The surface we are looking at belongs to a UrcA family protein from Alphaproteobacteria. It is a patch of strands and neighbouring loops, covered by a nanobody. Every structure here, and every effect on binding, was computed rather than measured.

The target's sequence was: MFRTLLASVAAVGFAGSAFAGTVFTAELESPVTKAEKIVAAKVLWNCEDTTCTAEMSRKTATVRTCKKVVKKIGKVSEFASASGALSAEELEVCNEAAK

The nanobody started as: QVQLVESGGGLVQAGGSLRLSCAASGRNTIILYVGWFRQAPGKEREIVGAINLLLGETYYADSVRGRVTISRDYAQNTVYLQMNSLKPEDTAVYYCAARQSIRRKGIEDPSSYKYWGQGTQVTVSS

Residues are numbered sequentially along each chain, without an antibody scheme, and all substitutions were in the binder.

Trial 1 combined N28D and I31L in CDR1 with Q100R in CDR3, and showed a large predicted gain in affinity over the starting design. Q100 had simply rested against the target's T51. Arginine kept that contact and added hydrogen bonds to the target's T53 and the backbone of its N46, E48 and T51, as suits a long side chain tipped with hydrogen-bond donors. L31 stayed on the target's F14 and extended its backbone pairing from G13 to A15, while position 28 remained peripheral. The credit could not be divided here, and all three substitutions were carried forward as the current lead.

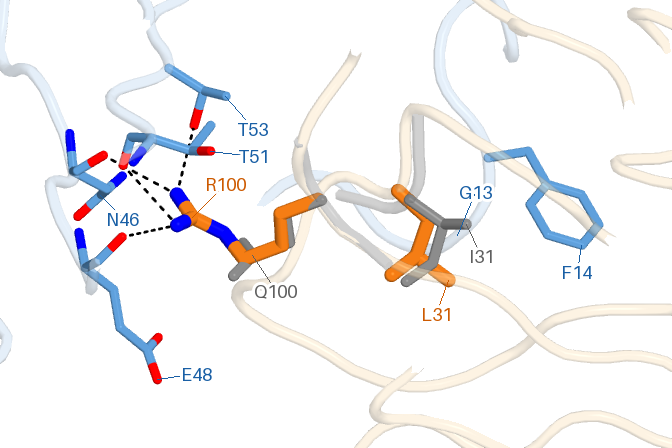
Q100R and I31L, with old side chains in gray, new ones in orange, and the target's G13, F14, N46, E48, T51 and T53 in blue. The close-ups each come from a single predicted structure, whose polar contacts are dashed; the text follows the consensus of the predictions, so the two can differ.

Trial 2 tested L31V, L55G in CDR2 and I102P in CDR3, and the variant was predicted to bind far less strongly than the current lead. Valine preserved the contacts at 31, but glycine gave up the packing of L55 on the target's G84. Proline, which has no amide hydrogen, lost the backbone hydrogen bond from position 102 to the target's E27. The binder's R100 also lost some hydrogen bonds. Any of these losses could have contributed.

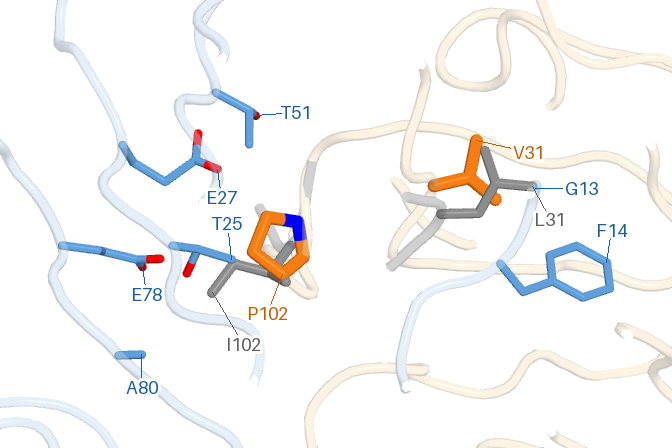
I102P and L31V with the target's G13, F14, T25 and E27.

With V34M applied to CDR1 in trial 3, binding was predicted to be maintained. Valine had touched the target's F14, whereas methionine found no stable partner, so that contact seemed dispensable. The current lead stayed.

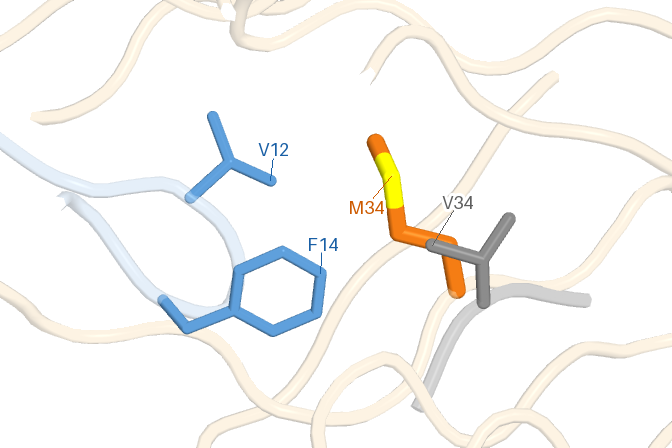
V34M with the target's V12 and F14.

In trial 4, the binder carrying I102L showed a large loss of predicted affinity. Like isoleucine, leucine lay against the target's T25 and made a backbone hydrogen bond to its E27, so the contacts did not explain the drop. Perhaps isoleucine, which branches close to the backbone, better supported an extended conformation beside the target's strand.

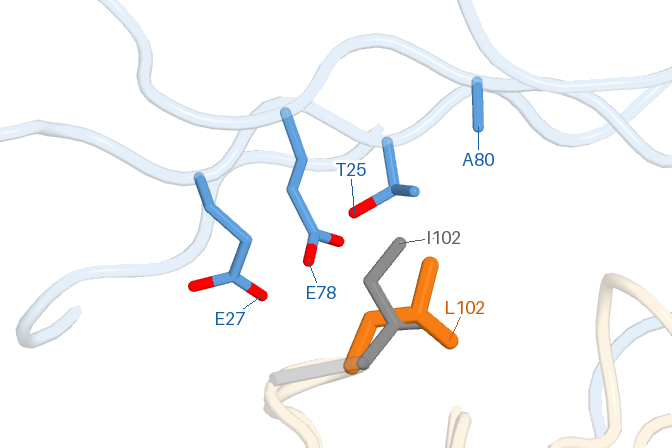
I102L with the target's T25, E27, E78 and A80.

Trial 5 tested R27N in CDR1, and the variant was predicted to bind about as strongly as the current lead. Arginine had only grazed the target's A11 and V12, and asparagine still brushed V12. The positive charge apparently added little, and the substitution was not kept.

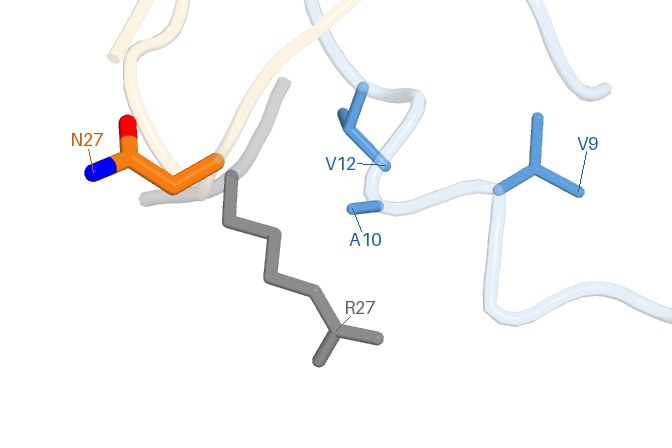
R27N with the target's V9, A10 and V12.

With I107V in CDR3, trial 6 left modelled binding essentially unchanged. Neither side chain held a contact with the target. The binder's framework lost contacts with target residues A15 through S17 at no apparent cost, and the current lead remained.

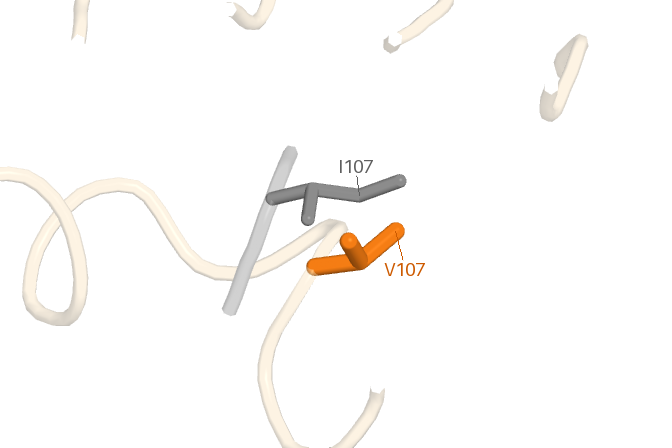
I107V, with no target residue close enough to be drawn.

In trial 7, the binder carrying L32G in CDR1 showed a gain in predicted affinity. Leucine had lain against the target's A15 and T25, and glycine made no lasting contact at all. Meanwhile, the binder's I102 gained packing against the target's E27. One reading is that removing bulk, or freeing the backbone, let the neighbouring CDR3 settle better. This variant became the current lead.

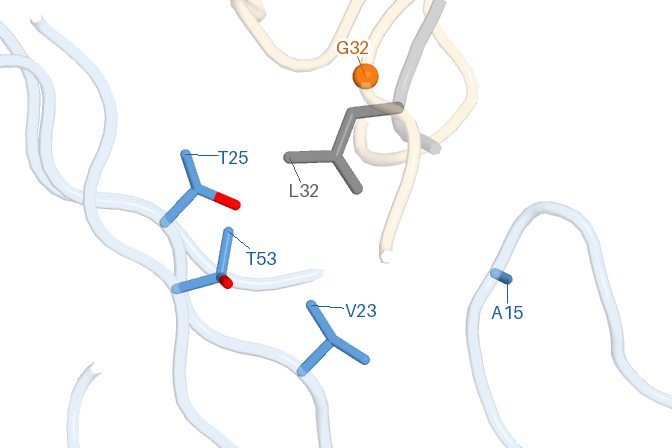
L32G with the target's A15, V23, T25 and T53.

Trial 8 brought together L54W in CDR2 with I102Q and K114Y in CDR3, and the variant was predicted to bind far less strongly. L54 had sat against the target's V23, A80, S81 and A82, I102 against its T25 and E27, and K114 had formed a salt bridge with its E48. The variant could not be placed reliably, so its contacts were unknown. Added bulk at 54, polarity at 102 and the lost charge at 114 were all plausible causes.

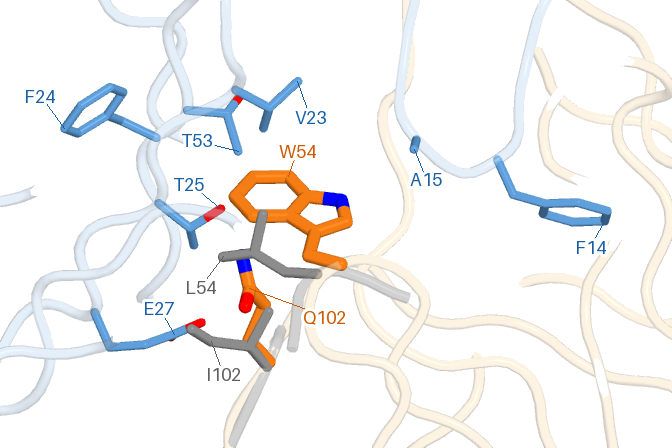
L54W and I102Q laid onto the earlier design's pose, with the target's V23, T25 and E27.

With R100N in trial 9, predicted binding was sharply reduced. Asparagine still touched the target's T51, but all of arginine's hydrogen bonds disappeared and the binder shifted. Like the original glutamine, this shorter, neutral side chain probably could not span the site.

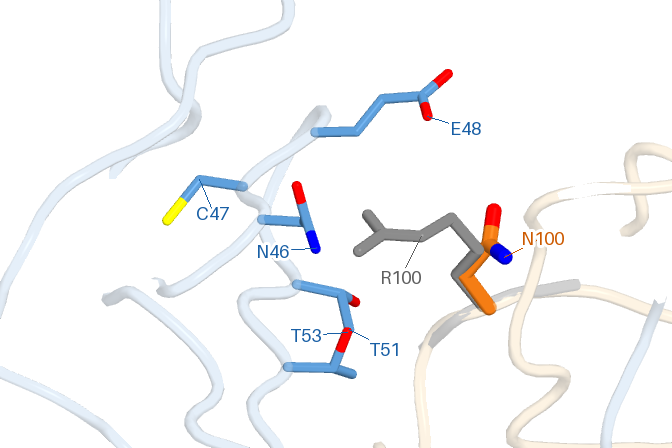
R100N with the target's N46, E48, T51 and T53.

In trial 10, the binder carrying S101G, I102L and E108D, all in CDR3, showed a large loss of computed affinity. No trustworthy binding mode emerged. Glycine removed the hydroxyl of S101, a residue that had hydrogen-bonded to the target's E27, while E108 had had no regular partner. Since I102L had been costly alone in an earlier lead, we cannot say whether the other two added to the loss.

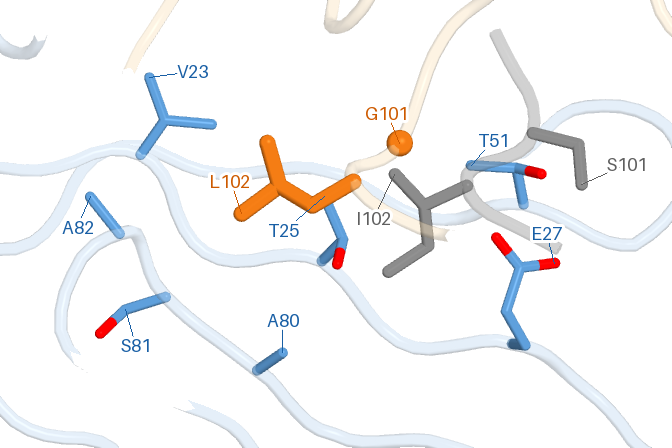
I102L and S101G with the target's T25, E27 and T51.

Trial 11 tested L54V, and the variant was predicted to bind less strongly than the current lead. Valine retained the target's A80 and S81 but no longer met V23 or A82. Being a carbon shorter than leucine, it probably covered too little of this largely nonpolar patch.

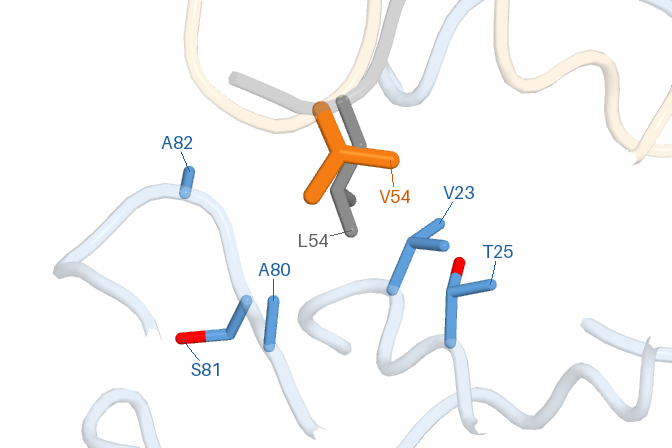
L54V with the target's V23, A80, S81 and A82.

With R100K in trial 12, binding was predicted to be reduced. Lysine packed against the target's T51 and T53 and kept the hydrogen bond to the N46 backbone, but lost the others, and the binder shifted. It fared better than asparagine, which suggested that length and charge helped, while the full network needed arginine's broad guanidinium group.

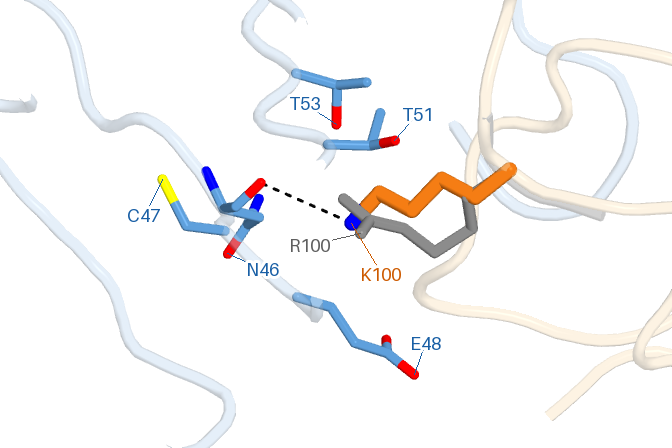
R100K with the target's N46, E48, T51 and T53.

In trial 13, the binder carrying D109Y in CDR3 showed essentially no change in predicted affinity. Neither aspartate nor tyrosine engaged the target, which probably explains why so different a side chain mattered so little. It was not kept.

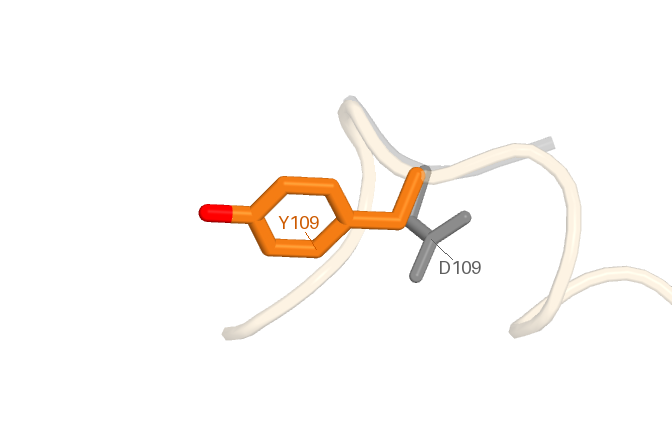
D109Y, with no target residue near enough to appear.

Trial 14 combined L31I and V34I with R103L in CDR3, and the variant was predicted to bind far less strongly, with no dependable placement on the target. In the current lead, L31 touched the target's F14, and V34 no longer held a contact. R103 formed a salt bridge with the target's E27 and hydrogen bonds to its S77 and L28 backbone. Leucine's side chain can do neither, making it the likeliest cause, though it was not tested alone.

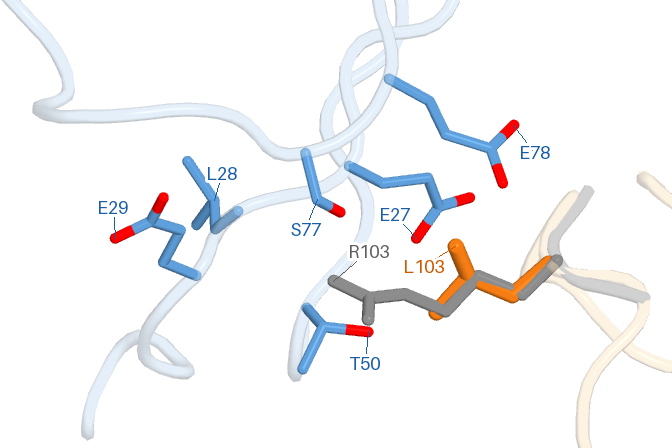
R103L laid onto the earlier design's pose, with the target's E27, L28 and S77.

With I30V in CDR1, L53Y in CDR2 and R103Y, trial 15 saw predicted binding greatly reduced. V30 kept the target's T53 but lost V23, and Y53 gave up leucine's contact with the target's F14. Y103 only skimmed the target's E27, without arginine's salt bridge or hydrogen bonds, and the binder shifted. This again pointed toward R103, although all three positions had lost contacts.

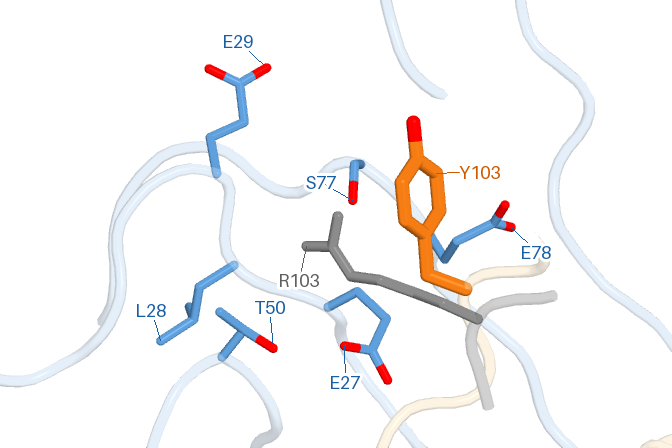
R103Y with the target's E27, L28 and S77.

In trial 16, the binder carrying G26D in CDR1 showed about the same predicted affinity as the current lead. Glycine's faint contact with the target's V12 vanished, the binder shifted, and its R27 came to rest on the target's F14. This edge of the interface seemed able to rearrange without much consequence, and the substitution was not kept.

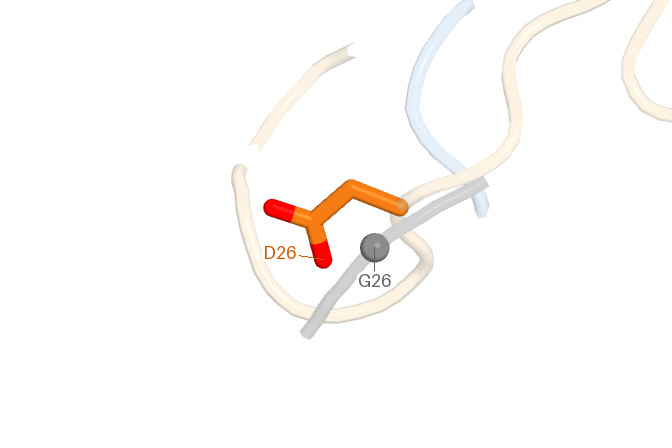
G26D, with no target residue close enough to be shown.

So the best design overall was the one from trial 7, carrying N28D, I31L, L32G and Q100R. It had a confidently modelled interface and was predicted to bind far more strongly than the starting nanobody.

Its sequence was: QVQLVESGGGLVQAGGSLRLSCAASGRDTILGYVGWFRQAPGKEREIVGAINLLLGETYYADSVRGRVTISRDYAQNTVYLQMNSLKPEDTAVYYCAARRSIRRKGIEDPSSYKYWGQGTQVTVSS

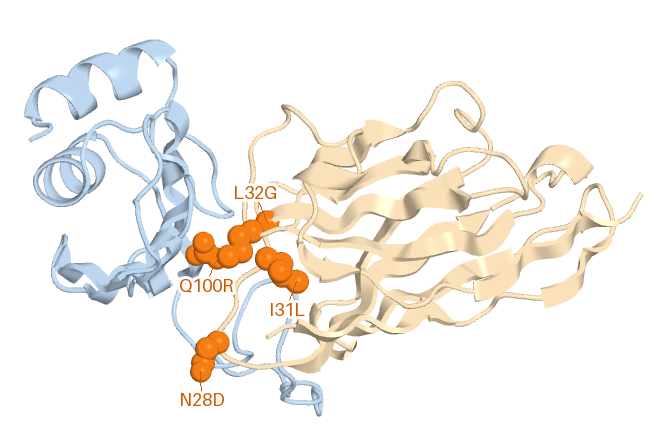
The final complex, with the target in pale blue, the binder in pale orange, and side chains that differ from the start as orange spheres.

What, then, did this target want? The predictions favored a binder anchored by CDR3, with arginine at 100 to hydrogen-bond to the target's N46, E48, T51 and T53, and isoleucine at 102 against its T25 and E27. They also supported keeping R103 and S101 on the target's E27, and K114 on its E48, although these were only changed in combinations.

Elsewhere, they favored leucine at 54 over the target's V23 and A80 to A82, and glycine over leucine at 32. The binder's L31, L53 and V79 gave the target's F14 nonpolar cover, though their separate contributions were not established. The substitutions tried at binder positions 26, 27, 34, 107 and 109 made little difference. The things to avoid, by these predictions, were asparagine or lysine at 100, a shorter side chain at 54, probably an uncharged one at 103, and even so modest a change as leucine at 102.